# Designing a minibinder for a DUF3969 family protein

The target is a DUF3969 family protein from a Deltaproteobacteria bacterium.

Target sequence: MSRSLHPAFIDLLSSSSLSDREIRCLVGWYALSLADLLKRRCITVRYAEQVLFNLEVVQQLEKRRLTDCVEVIDWGMQLEDWEAHTPEQLSEAIDTVAQFAQQLLTQRMKSSSILTKPARQRTQRQTSNHLS

Starting binder sequence: MSEELVKKLARIMTELFEILFEEALEEAKELGMDEEEFEEVYQEMVKKNLKKTLEIIREVEEEEEEQ

Computed backbone of the complex, before any changes:
């Protein structure tokens, strides 16, 4: 059954069947993929904005309190400004989006182990989501 | 089983890649790229990014298993 990409992704983000870990993986992977296509000029910045880098996606991620994911989307939304005002720097801006997307994929692993700085932090207040 | 998580994400990513392919092909054709050139670029991107993401997921599962 054929569907448009943006509604399909919004449905996934609003789904209760996906964990925050799974959402981080999907956002990181999706942003990396769009950045790759942008660099190869297969798609436009406007298209990437329509399908991922937009406020509707931000709203869904904010409902989950995934601020690291929101940061990636925010950077992607700024690509239009780079294209309009300093297009010679657009390729570097796309690389920045890709770097944040890659950090999102790996930061989840680091967050579960390293932000567990010594147990001197009383993180038990949020322990239901605490990965330790 | 960690294989269940990997299969779930792989299916979702594959499904999204199929939809993205059709939409991005139309974008690429409007930008002057022929379909064969786009398919080659797209498949390279799919293989690279899917592999990278699934490897990261598997590494996390291995760390938990060592506990």

Every structure and outcome described here comes from computer prediction, not from measurement.

## Along the two binder helices

What happens when the binder takes I56→L and V60→I, both in helix 2? The pair scores level with the starting design, which remains the baseline. I56 rests against target L105, T106 and M109, whereas leucine keeps only L105. V60 meets target R21 and M109, while isoleucine just grazes R21. The lost contacts appear to contribute little.

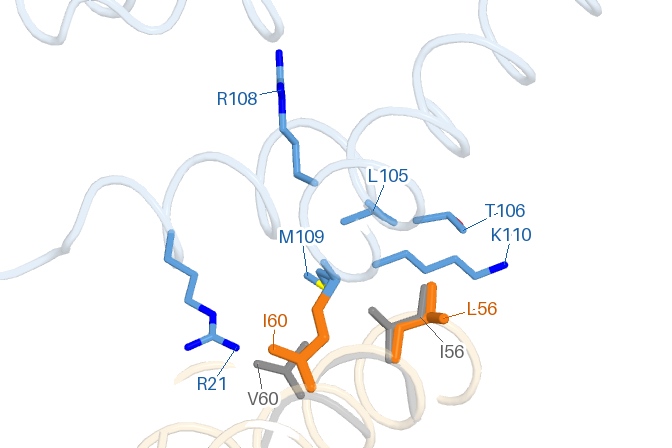
I56→L and V60→I near target R21, L105, T106 and M109, with old side chains gray, new ones orange and target residues blue. Each close-up shows one of several predicted models, with close polar atoms joined by dashes; the text follows the consensus of the predictions, so the two can differ.

How does F17→L, in helix 1, fare? It scores above the baseline and is carried forward. Phenylalanine touches target W29 and S33, and leucine touches W29 alone. A smaller, more flexible side chain may settle more easily beside the tryptophan, though the contacts alone do not explain the gain.

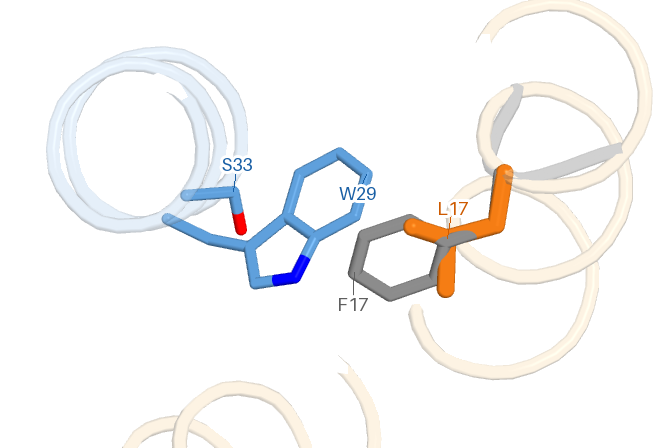
F17→L beside target W29 and S33.

What follows from combining L5→I and L16→M in helix 1? The step scores about the same as the baseline, so neither change is kept. Binder position 5 loosens its contact with target E22. At position 16, methionine retains leucine's partners, target L5, L12 and W29, and also reaches F9 and Y30. Either this wider hydrophobic reach adds little or the two changes offset each other.

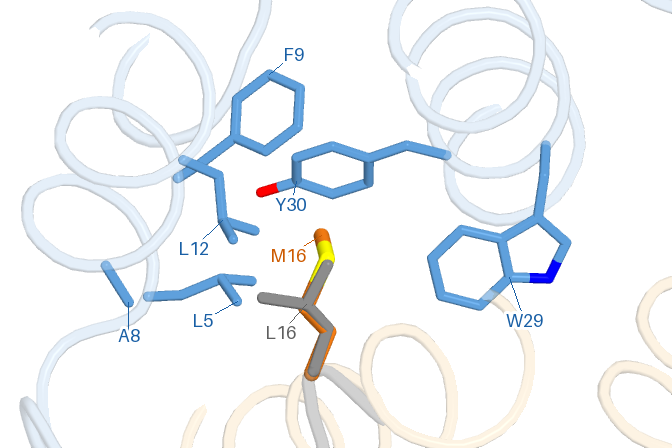
L16→M among target L5, F9, L12, W29 and Y30.

Where do Y42→D and M45→T, in helix 2, leave the design? It scores far below the baseline. Y42 lies against target L37, but aspartate finds no stable partner. M45 spans target S33, D36 and L37, while the shorter threonine touches D36 and R40. Both positions thus let go of L37, and uncovering that hydrophobic side chain is a plausible cause. The step cannot apportion the loss between them.

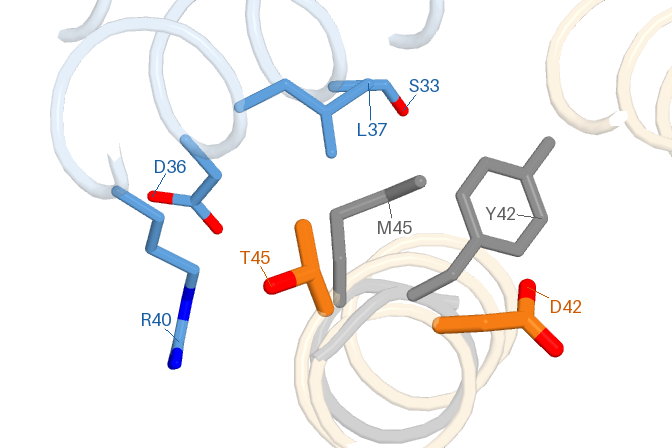
Y42→D and M45→T near target S33, D36, L37 and R40.

What does L5→F do near the start of the binder's first helix? It scores on a par with the baseline and is not adopted. Leucine leans on target E22, and the larger ring adds R21. These charged neighbours probably offer little extra hydrophobic burial, which fits the tolerance of isoleucine here too.

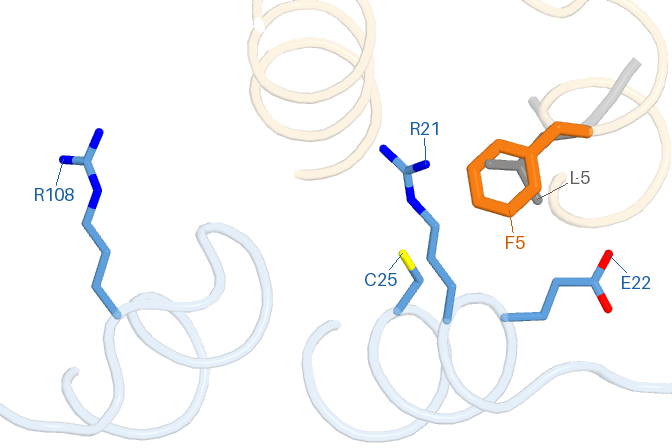
L5→F beside target R21 and E22.

## The face of helix 1

What is the effect of A28→G, late in helix 1? The design scores neither above nor below the baseline, which stands. Removing alanine's methyl group ends its packing against target C42, but the hydrogen bond between the two backbones survives. That bond needs no side chain, which may explain the tolerance.

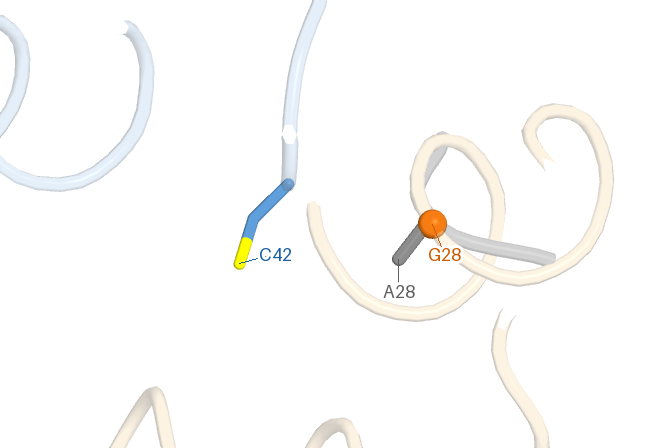
A28→G next to target C42.

What if L16→M returns, this time with I12→S? Together they score below the baseline. Binder I12 nestles against target L12 and L26, which the small, polar serine hardly reaches. Methionine again adds target F9 and Y30, but now loses target L5. Since L16→M was tolerated in an earlier pairing, the missing hydrophobic bulk at position 12 is the likelier cause, although it is not tested alone.

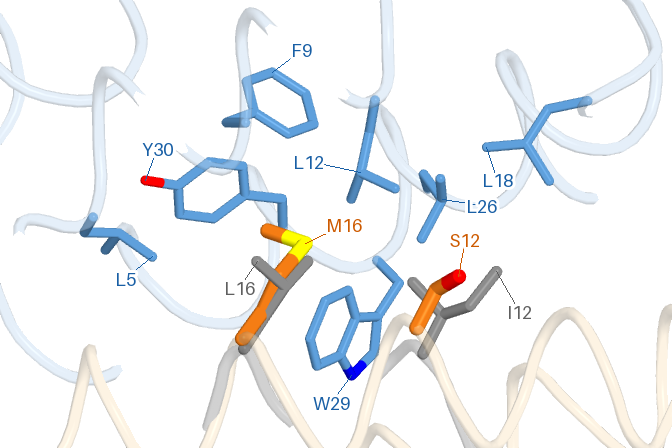
I12→S and L16→M near target F9, L12, L26, W29 and Y30.

How does the design respond to L9→K in helix 1? This change scores far below the baseline. Leucine fits against target E22, C25 and L26, while lysine keeps only E22 and forms no salt bridge with it. Further along, binder L20 loses target L34 and Y47, and a new salt bridge from binder E18 to target R3 does not compensate. A charged group seems poorly suited to the nonpolar surface of C25 and L26.

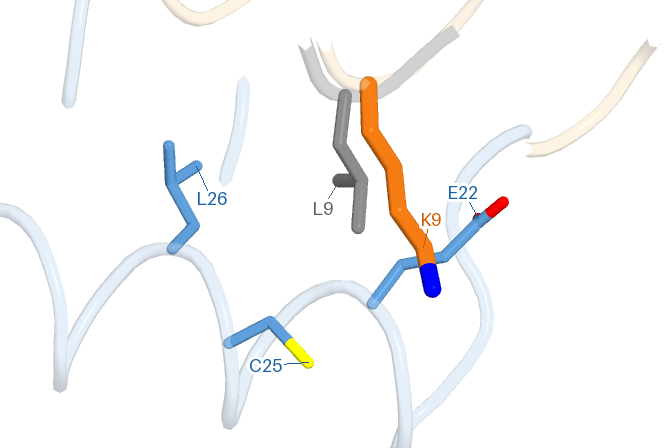
L9→K facing target E22, C25 and L26.

What comes of L9→D together with L20→I, both in helix 1? The variant scores far below the baseline, and its position on the target is too uncertain to read contacts from. In the baseline, L9 covers target E22, C25 and L26, and L20 sits among target L5, L34, L37 and Y47. Aspartate would bring a negative charge to a hydrophobic site beside the acidic E22. That makes it a likely culprit, but isoleucine's different branching could also matter.

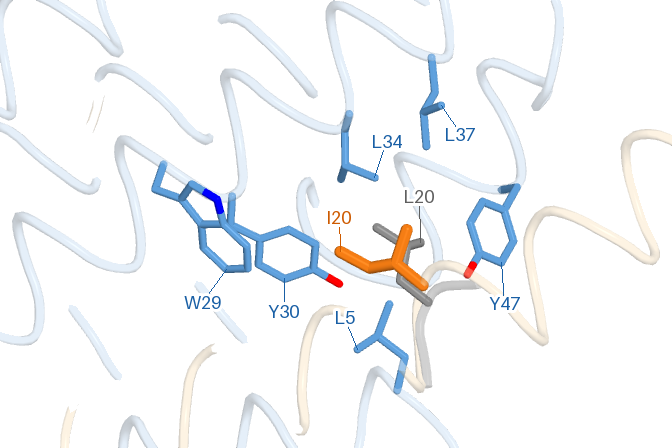
L20→I, with the variant laid onto the baseline's pose, near target L5, L34, L37 and Y47.

What does the swap E27→I bring to the later part of helix 1? It scores much like the baseline and is set aside. Glutamate and isoleucine both lie against target I43 and Y47. Glutamate's carbon stem may already supply the packing this spot can use, leaving nothing to gain from a fully hydrophobic residue.

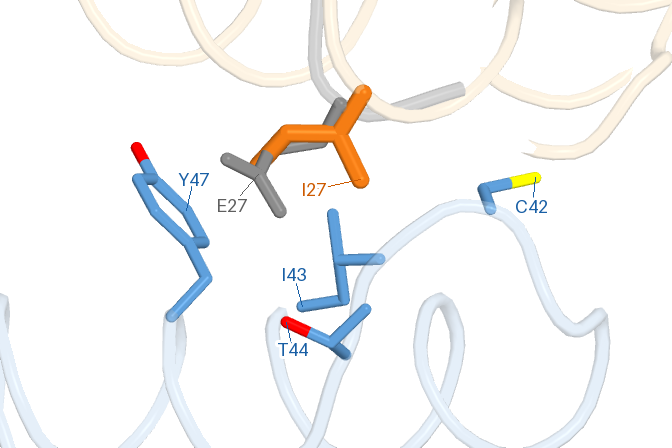
E27→I beside target I43 and Y47.

How does L9→F compare with the baseline? It scores below, though the drop is smaller than with lysine. The ring keeps leucine's contacts with target E22 and C25 but misses L26, and binder T53 loses touch with target L105. Hydrophobicity alone is apparently not enough. Both lysine and phenylalanine give up L26, suggesting that leucine's shape matters as well as its lack of charge.

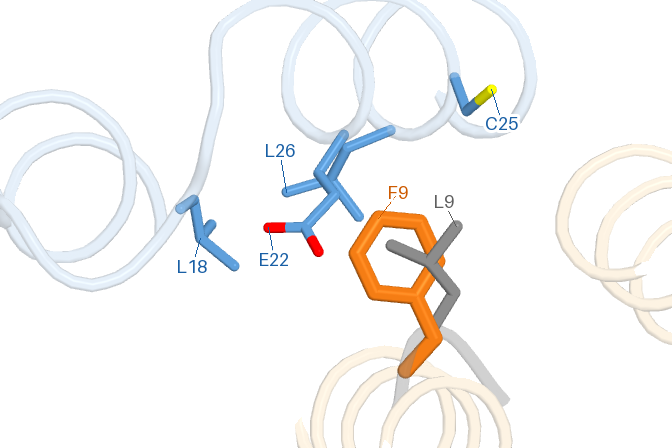
L9→F near target E22, C25 and L26.

What results from A24→V in helix 1 and I57→V in helix 2? The combination scores below the baseline. A24 only brushes target L37, C42, I43 and Y47, and valine presses against all four. Position 57 keeps target C25 despite shrinking. Meanwhile, binder L20 loses target L34 and L37, and binder E27 loses I43. Valine at 24 may wedge its neighbours away from the target, although an effect of I57→V cannot be excluded.

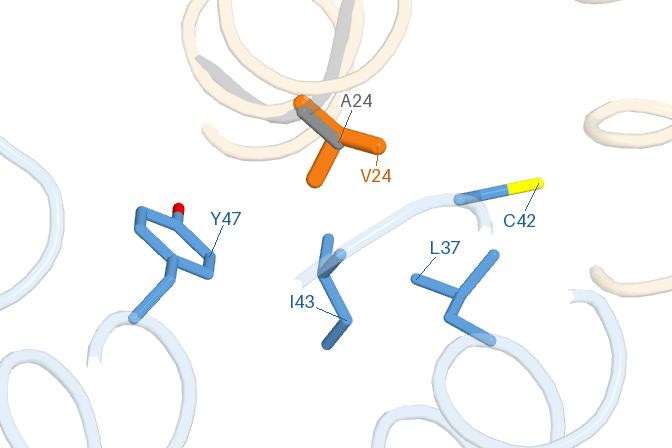
A24→V among target L37, C42, I43 and Y47.

## The face of helix 2

What happens with V41→N and T53→S in helix 2? This step scores above the baseline, and both changes are carried forward. Asparagine preserves valine's packing on target R40 and C42 and adds a hydrogen bond to R40, a natural pairing of an amide oxygen with arginine. Serine keeps threonine's contacts with target W29 and L105, while binder I57 now also reaches L105. The new bond or a closer fit could account for the gain, but neither change is tested separately.

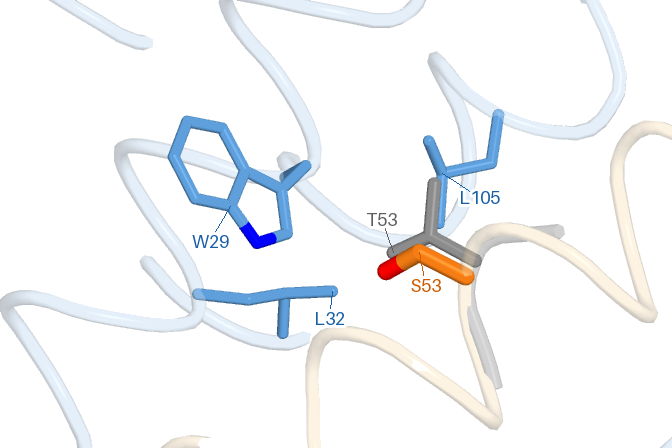
T53→S near target W29, L32 and L105.

What does M45→W do in the middle of helix 2? The design scores far below the new baseline. Methionine stretches across target S33, D36 and L37, whereas tryptophan touches L37 and R40. Binder N41 also stops packing against target R40 and C42. The rigid ring keeps L37, so covering that residue is not sufficient. Threonine, in its earlier pairing, likewise lost S33, suggesting that methionine's slender length suits this site.

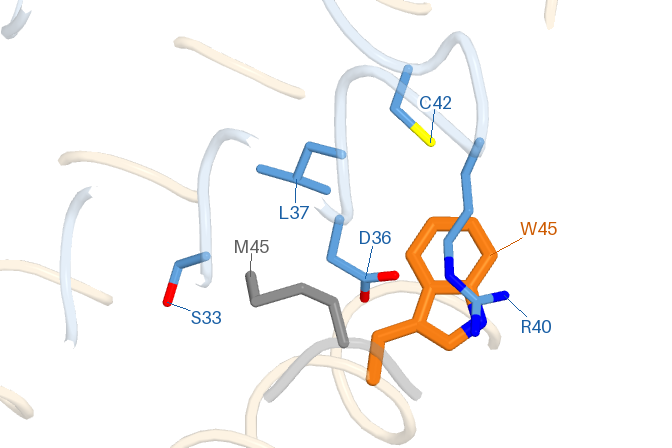
M45→W near target S33, D36, L37 and R40.

What about I56→T, further along helix 2? It scores even with the baseline, which is retained. Isoleucine by now contacts only target L105, and threonine does the same. Along with the earlier leucine variant, this suggests that position 56 makes few demands on its side chain.

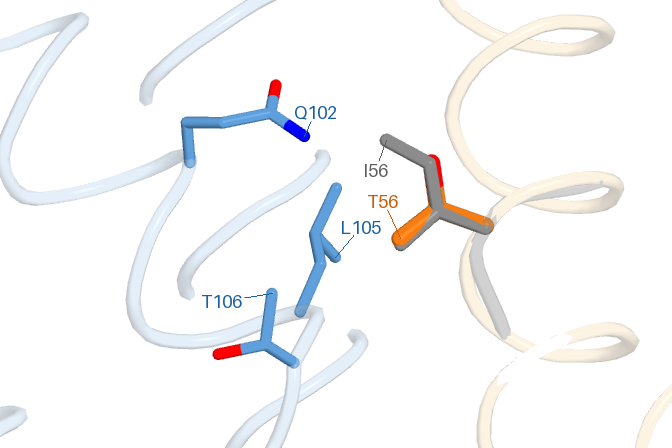
I56→T near target Q102, L105 and T106.

## Around target I43 and Y47

How does A24→S play out in helix 1? It scores about equal to the baseline and is not taken up. Alanine skims target C42, I43 and Y47, and serine is similarly light in touch, adding only a faint contact with L37. Its tolerance fits the idea that small size matters more than polarity here, without proving that valine caused the earlier drop.

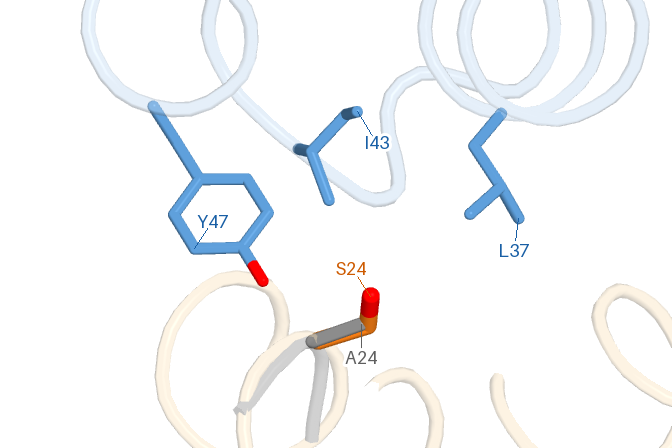
A24→S near target L37, I43 and Y47.

What is the result of E27→D in the same helix? Aspartate scores level with the baseline, so glutamate stays. In this baseline, E27 lies against target I43 and Y47 and hydrogen bonds to T44. The shorter acid keeps all of these, and also packs against T44 and bonds to its backbone. The extra bond brings no clear benefit, and with isoleucine tolerated too, the position looks permissive.

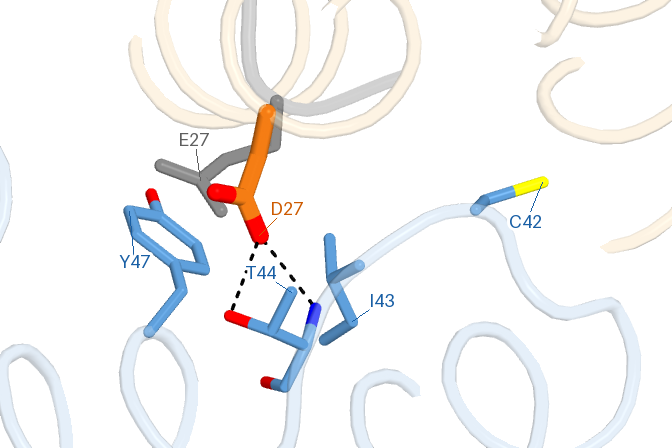
E27→D beside target I43, T44 and Y47.

## The complete interface

The best design carries F17→L, V41→N and T53→S. It scores far above the starting design, and its interface is predicted with confidence.

Final binder sequence: MSEELVKKLARIMTELLEILFEEALEEAKELGMDEEEFEENYQEMVKKNLKKSLEIIREVEEEEEEQ

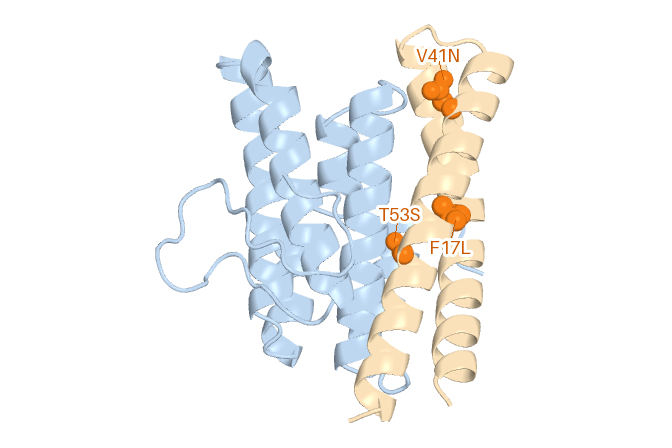
The whole final complex, with the target pale blue, the binder pale orange and the side chains that differ from the start as orange spheres.

## What this target wants from a binder

The predictions favor a hydrophobic stripe along helix 1. Binder L9, I12, M13, L16, L17 and L20 cover a surface that includes target L5, L12, C25, L26, W29, L34 and L37. Leucine is preferred over lysine or phenylalanine at position 9, and over phenylalanine at 17. Position 12 probably needs hydrophobic bulk, while 24 seems best kept small.

On helix 2, the models favor a slender methionine at 45, with Y42 helping to cover target L37. They also favor N41, bonded to target R40, together with S53 beside target W29 and L105.

Polar contacts border this core. Binder K8 pairs with target E22, E44 with target R40, and E61 and E64 with target R21, while binder E23 bonds to target Y47 and the backbone of target L5. These residues are never varied, so their individual worth is unknown. Binder positions 5, 27, 28, 56 and 60 tolerate the changes tried.

The predictions argue against charge at position 9, large rings at 9 or 45, and shortening 42 and 45 together to polar residues. They favor side chains that fit without displacing their neighbours, since extra contacts alone often bring no predicted gain.